Interviewer: Let's put the two sequences down first. The target is a hydroperoxide resistance protein, OsmC-like, from bacteria: MMRWGRSMTIQATWKPSQGNSICQLTNGTAAWQADLDASAGGDTRYPNPHDLLDSALAACTTLTLQLYAKRKGYPITEVHVSVGHEEANGTYTMQREVKVSGDLSPQILEDLLRVANRCPVHKTLSGQFSIQTSLA
The binder we start from is a 68-residue minibinder: GSPTLTLSDEEARLYLEWLAYFAAAFANNGEFTEEDRRLFNEFKEAVENGDPRADELLDRLMERMFGS

Predicted complex (target, then binder):
């Protein structure tokens, strides 16, 4: 339901009391943190912004596979998704590895792989982006 | 062919939220046809009304969106 629940805006806030670079994030109900990586002076305890970008694909793939398999009655016991990336020549290449556990036939595994490529964040990342900036 | 499970009201709302997320992403690039929109709206109405047709409509919608 695109308009069933609350509309959430991601808020990101830094203040001096938080430290040098720790950023507090919320969507109105959940809270998490981000930082820079160690090479930029950050604390490796928190994901950096590109970790968050990769995590969106990982989470979307995991949720899509789990919900699809549940409806199909596939006997999965675990879904594990890893996403990494490389940047070169203006291209951000994401490498996604999917592991699905359970007593699964080759036909079921093939179906799940096909479905992994159709998750909503995959579609979004494959499309055009427009970023509009304003001062409040 | 895989088995189809009977939906509870909670499950029906969960799948409706999930597929609405798909509809938003797919509409951006024209992969969400008028027939897909009609089917989605039928499913949404069935879920909102507690209509047992939600089971069948979910399966039809998943076939349209995933192609299987």
Where on the target does this binder sit?

Designer: On a mostly helical patch. Its helices contribute C60, T64, L67, Y68, K70, R71, K72, R114, V115, R118, P120, V121, K123 and T124, and a loop adds W4 and G5. So the target offers a lot of positive charge, with greasy and aromatic surface in between. The binder is a bundle of three helices. Helix 1 lies along much of the patch, helix 3 covers the region around R71, Y68 and R118, and helix 2 reaches towards W4.

Interviewer: And what do the verdicts rest on?

Designer: On computation alone: the structures are modelled, and each judgement of better or worse comes from scoring those models, not from a laboratory measurement. Whether any of these designs really binds is unknown.

Interviewer: Then the first step is L5K/L58K, which puts two lysines on the binder. What do the leucines do beforehand?

Designer: Both meet the target's R71. L5, in the N-terminal loop, hydrogen-bonds to it through its own backbone, and L58, on helix 3, rests its side chain against it. The predicted effect of the pair is strongly negative, so the starting design remains the current lead. The model no longer places the binder reliably, so there are no new contacts to read. A likely reason is that charged side chains replace greasy ones beside an arginine that is itself positive, but this step can't say which lysine matters more.

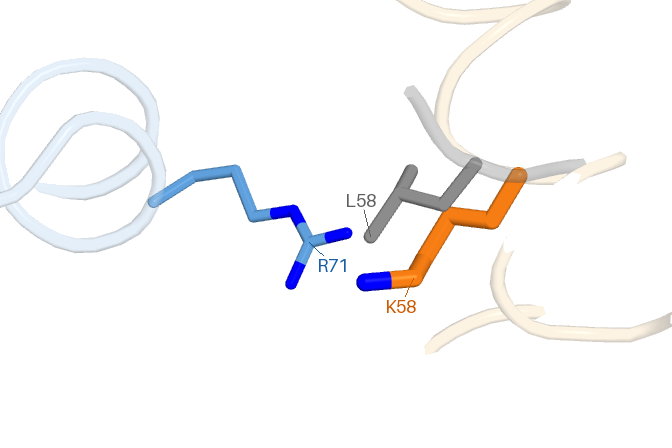
Close-up of L58K beside the target's R71, with the old side chain in gray, the new one in orange and the target in blue. Here and below, any dashes link polar atoms that lie close in one sampled model; only those that persist from model to model count as bonds in the text.

Interviewer: The next step changes position 58 alone, with L58Y. The leucine still lies against the target's R71, and tyrosine brings an aromatic ring. How does that fare?

Designer: L58Y is predicted to be highly deleterious, and the current lead stays put. Again the model finds no placement it can trust, so the fate of the R71 contact is unknown. Tyrosine is much larger than leucine and carries a polar hydroxyl, and I infer that this spot has no room for the extra bulk.

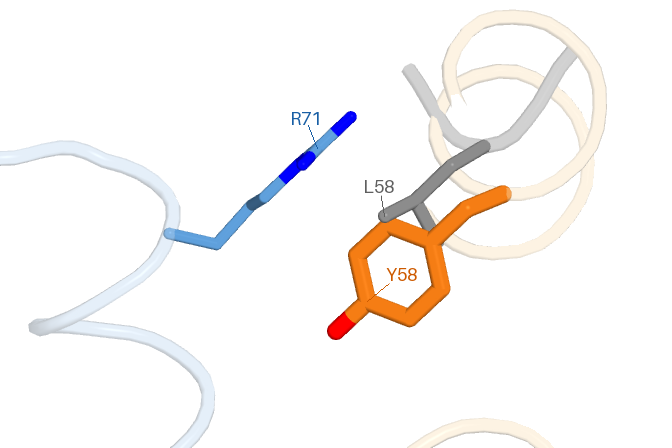
Close-up of L58Y on the binder, with the target's R71.

Interviewer: Now helix 1, with F26Y. That adds just a hydroxyl to the ring. What is F26 touching?

Designer: The target's K123, against which its ring lies. The predicted effect of the mutation is positive, and F26Y becomes the current lead. In the model, Y26 keeps K123 and also covers R118. Tyrosine keeps the aromatic face and adds a polar group, which probably suits a neighbourhood of long, positively charged side chains.

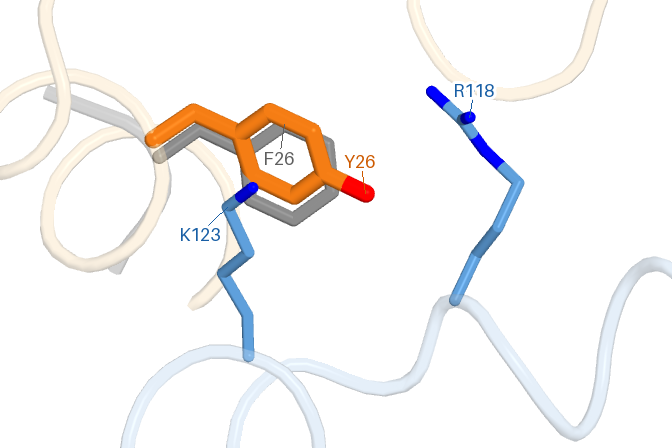
Close-up of F26Y on the binder, with the target's R118 and K123.

Interviewer: One residue earlier comes A25Y. What does the small alanine contribute?

Designer: A25 nestles against P120 and K123 of the target. Swapping it for tyrosine is predicted to be deleterious, so the current lead is unchanged. Y25 does find partners: its side chain hydrogen-bonds to the backbone of K123 and lies against K123 and T124. The contact with P120 is gone, though. My inference is that a small residue fits better here than a large one, even one that makes a hydrogen bond.

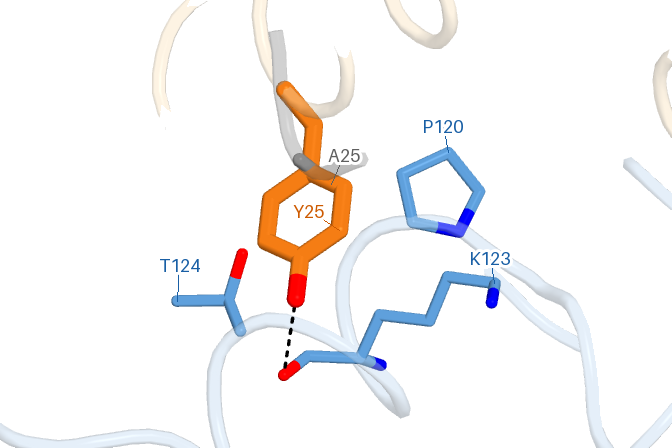
Close-up of A25Y on the binder, with the target's P120, K123 and T124.

Interviewer: The next step is a double, Y15I/F66W, on helices 1 and 3. What is at stake?

Designer: Quite a lot of surface. Y15's side chain hydrogen-bonds to the backbone of the target's L67 and R71 and also lies against both residues. F66 covers Y68, V115 and R118, while its backbone hydrogen-bonds to R114. Together the two mutations have a strongly negative predicted effect, and the current lead holds. No dependable placement survives. Isoleucine can't make tyrosine's side-chain hydrogen bonds, and tryptophan is bulkier than phenylalanine; either change could be responsible, and the step doesn't separate them.

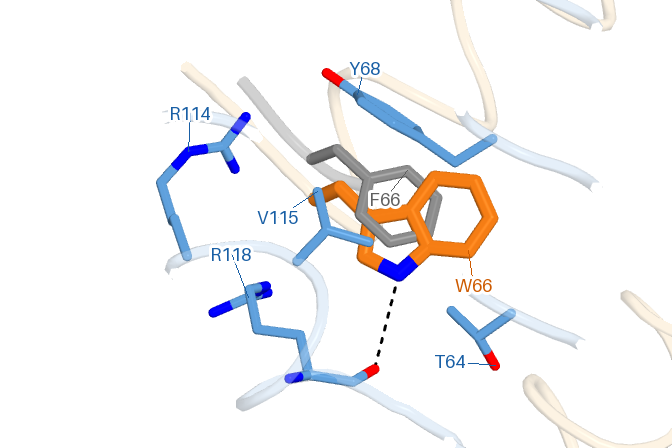
Close-up of F66W on the binder, with the target's T64, Y68, R114, V115 and R118.

Interviewer: Back to position 25, this time with A25E. A negative charge near K123 sounds attractive on paper. The alanine still touches P120 and K123, I take it?

Designer: It does. Even so, A25E is predicted to be deleterious, and the alanine stays in the current lead. The contacts look richer than before: E25 keeps P120 and K123, adds T124, and hydrogen-bonds to both the side chain and the backbone of T124. They don't explain the result. Like the tyrosine, glutamate is larger than alanine, so a preference for a small side chain is a reasonable guess, no more.

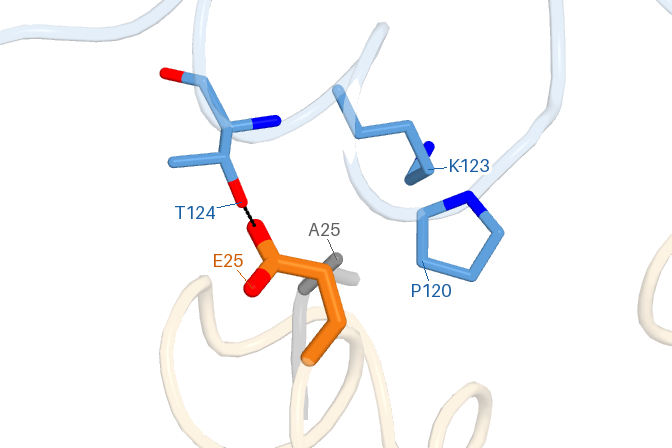
Close-up of A25E on the binder, with the target's P120, K123 and T124.

Interviewer: Then E17Q/A20V, also on helix 1. Do those two residues touch the target at all?

Designer: Neither has a lasting contact with it. The pair's predicted effect is negative, and the current lead carries on without them. Q17 still has no lasting contact, and V20 only grazes the target's W4. Nothing in those contacts accounts for the loss, and because the mutations come together, neither can be blamed.

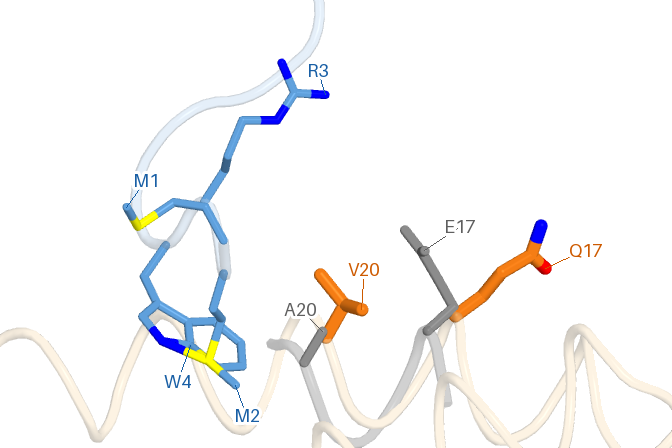
Close-up of E17Q and A20V on the binder, with the target's M1, M2, R3 and W4.

Interviewer: On helix 3, the next step is D55Q, which trades an acid for its neutral, slightly longer relative. What is D55 doing?

Designer: Its backbone hydrogen-bonds to the target's R71. The mutation is predicted to be deleterious, so D55 remains in the current lead. In the model, Q55 has only a slight brush with R71 left. Glutamine lacks aspartate's negative charge, and losing that charge close to an arginine is a plausible cause.

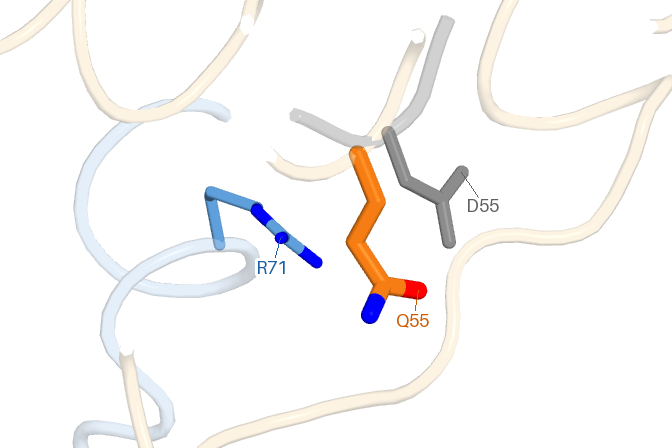
Close-up of D55Q on the binder, with the target's R71.

Interviewer: A24L enlarges another helix 1 alanine. Does A24 have a partner?

Designer: No lasting one in the current lead. The predicted effect of the leucine is negative, and the current lead stays as it is. L24 finds no lasting partner either, although nearby F22 now reaches the target's T64. The contacts leave the result unexplained; perhaps the added bulk is simply unwelcome.

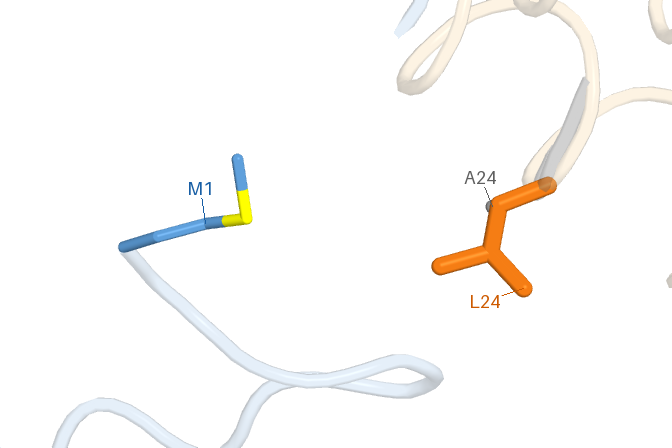
Close-up of A24L on the binder, with the target's M1.

Interviewer: Now Y21M, which swaps an aromatic ring for a flexible, greasy chain. What does Y21 rest on?

Designer: On the target's P120. Here the mutation is predicted to be beneficial, and the current lead now carries both F26Y and Y21M. M21 still covers P120, and at the far end of the chain P3 now lies against K72. Methionine is flexible and fully greasy, which may suit a proline surface better than a rigid ring with a hydroxyl.

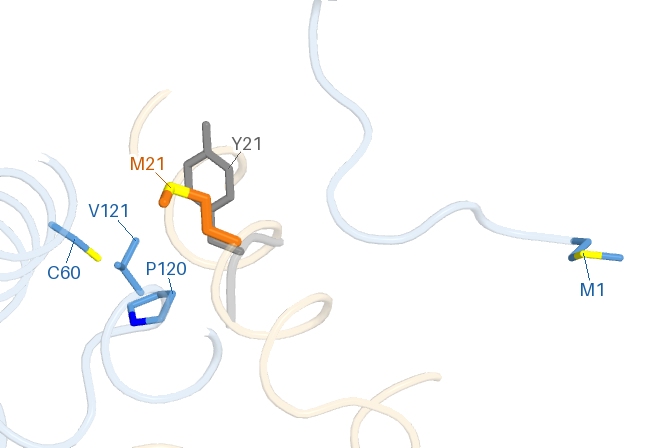
Close-up of Y21M on the binder, with the target's M1, C60, P120 and V121.

Interviewer: The next step brings L5K back, joined this time to N29A instead of L58K. What are L5 and N29 touching now?

Designer: L5 has only a faint contact with the target's R71, while N29, at the end of helix 1, lies against K123. The predicted effect of the pair is positive, and L5K/N29A joins the current lead. K5 hydrogen-bonds to R71 through its backbone, A29 has just a trace of contact with K123, and P3 gives up K72. The firmer link to R71 may help, but credit can't be divided between the two mutations. The result does show that lysine at position 5 can be tolerated, which makes L58K the likelier source of trouble in the earlier pair.

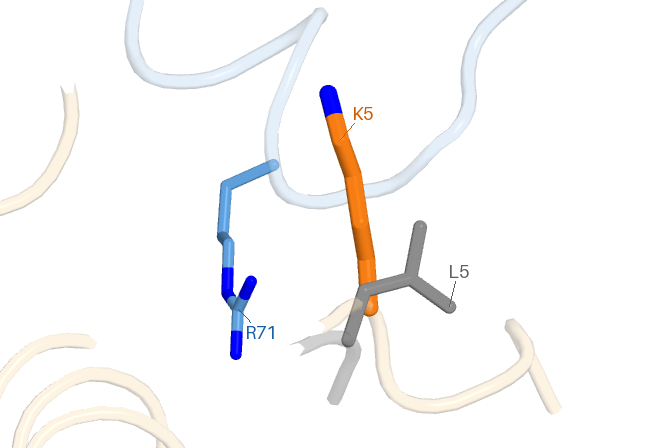
Close-up of L5K on the binder, with the target's R71.

Interviewer: G67D puts an acid near the binder's C-terminus. Is there something there for it to meet?

Designer: The target's R114 is close, though G67 makes only marginal contact with it. The mutation is predicted to be neutral, and the current lead keeps its glycine. D67's contact with R114 is just as marginal. Opposite charges should attract, but the model shows no firm pairing, which fits the lack of change.

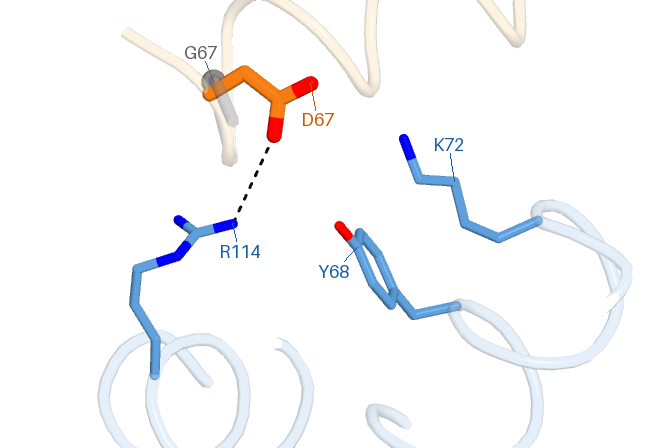
Close-up of G67D on the binder, with the target's Y68, K72 and R114.

Interviewer: Position 58 again, with L58I. The leucine lies on R71 as before. What does the isomer do?

Designer: Very little: its predicted effect is neutral, and the leucine stays in the current lead. I58 covers the target's R71 just as L58 does. The two side chains are equally greasy and equal in size, so it makes sense that they are interchangeable here.

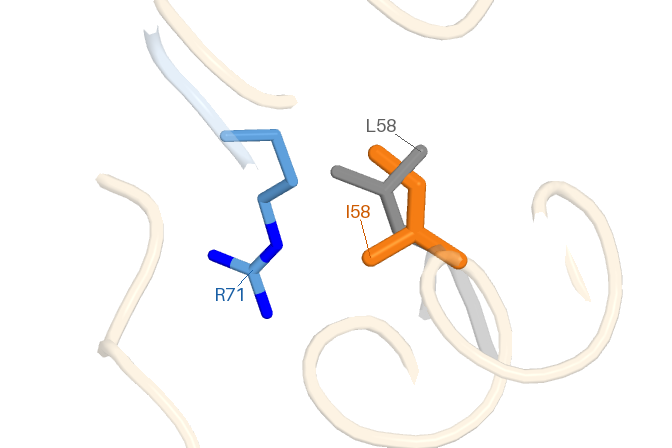
Close-up of L58I on the binder, with the target's R71.

Interviewer: A23Y is another tyrosine for a helix 1 alanine. What does A23 touch?

Designer: The target's W4. Two aromatic rings might seem a natural match, yet A23Y is predicted to be deleterious, and the current lead is unchanged. Y23 has no lasting contact with the target, and neighbouring Y26 loses its hold on R118. The larger side chain probably doesn't fit the space the alanine occupies.

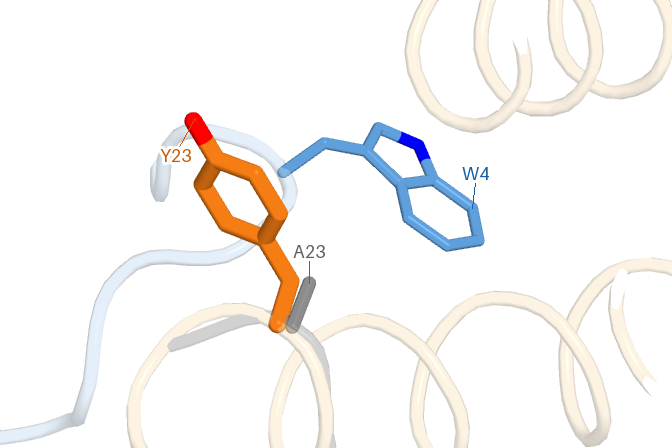
Close-up of A23Y on the binder, with the target's W4.

Interviewer: Y26H revisits a position that has already changed. What is Y26 doing in the current lead?

Designer: Its side chain hydrogen-bonds to the backbone of the target's R118, and its ring lies over R118 and K123. The predicted effect of histidine is negative, so the tyrosine stays. H26 keeps K123 but loses both contacts with R118. Histidine has a smaller ring and no hydroxyl, which probably explains the shorter reach.

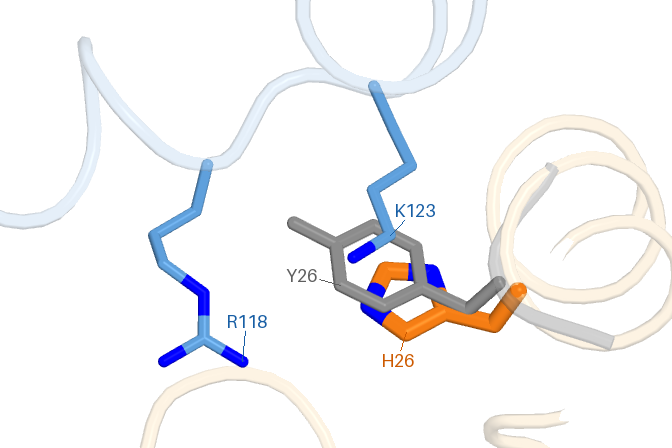
Close-up of Y26H on the binder, with the target's R118 and K123.

Interviewer: Next comes R37V/L58E. Glutamate would face R71, its opposite in charge. What do the old residues hold?

Designer: R37, on helix 2, lies against the target's W4, and L58 covers R71. The pair is predicted to be highly deleterious, leaving the current lead as it was. The model can't place this variant with any certainty, so no new contacts can be named. The two changes aren't separated, but losing the greasy side chain at 58 is a likely contributor, since opposite charge alone would have favored glutamate.

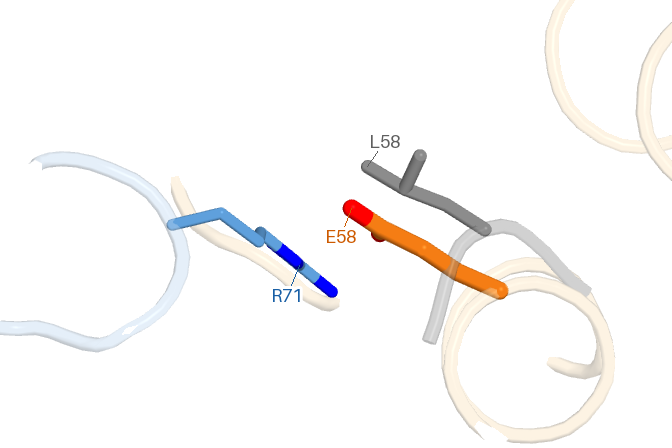
Close-up of L58E on the binder with the target's R71, the variant being laid onto the earlier design's pose.

Interviewer: F22M swaps a ring for methionine once more. Where does F22 sit?

Designer: On helix 1, against R118 and P120 of the target. The mutation is predicted to be neutral, and the current lead keeps phenylalanine. M22 holds on to P120 and exchanges R118 for C119. Both side chains are large and greasy, so either seems able to cover this surface.

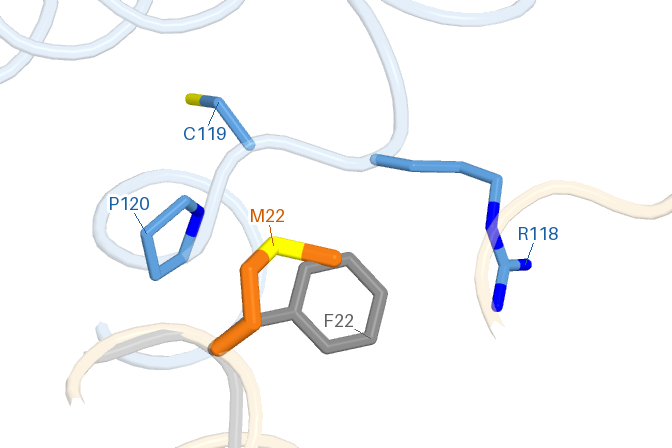
Close-up of F22M on the binder, with the target's R118, C119 and P120.

Interviewer: And M62E, on helix 3?

Designer: M62 lies against the target's Y68 and R71. Its replacement by glutamate has a strongly negative predicted effect, and the current lead stands. The model offers no trustworthy placement for the variant. Glutamate could in principle attract R71, but it is a poor substitute for a greasy side chain against Y68, and that is the likelier reason.

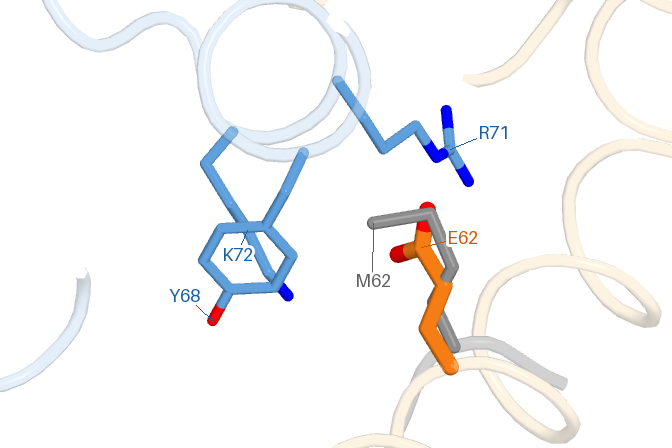
Close-up of M62E on the binder, with the target's Y68, R71 and K72.

Interviewer: Where does that leave the design?

Designer: The overall best is the starting binder with L5K, Y21M, F26Y and N29A. It is predicted to be far better than the start, with a confidently modelled interface.
The final binder: GSPTKTLSDEEARLYLEWLAMFAAAYANAGEFTEEDRRLFNEFKEAVENGDPRADELLDRLMERMFGS

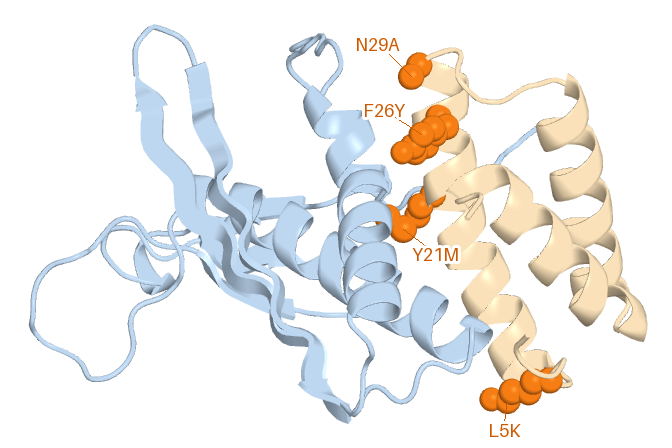
The whole final complex, with the target in pale blue, the binder in pale orange, and the mutated side chains L5K, Y21M, F26Y and N29A as orange spheres.

Interviewer: So what does this target want from a binder?

Designer: Around R71 and Y68, the predictions favor compact, greasy side chains. Position 58 accepts leucine or isoleucine but not tyrosine, and lysine and glutamate fail there in joint steps. Methionine at 62 should not give way to glutamate. Y15 and F66 anchor the same region and are best kept, though they were only changed together.

Along helix 1, position 26 favors tyrosine over phenylalanine or histidine, because it can serve both R118 and K123. Over P120, methionine is favored at 21, and position 22 takes phenylalanine or methionine equally well. Positions 23, 24 and 25 favor alanine: each larger side chain tried there is predicted to be worse, even when it gains contacts.

Charge needs care. The patch is rich in lysine and arginine, and in the final model D59 pairs with R71 and E31 with K123. Those two acids look worth keeping, though neither was varied, and D55 is favored over glutamine. But adding an acid is no sure gain: it hurts at 25 and changes nothing at 67. The L5K/N29A pair helps, with the credit unresolved. The advice, then, is to keep the greasy core on helix 3, keep helix 1 slim where it runs close to the target, and add charge or bulk only where the model shows room for it.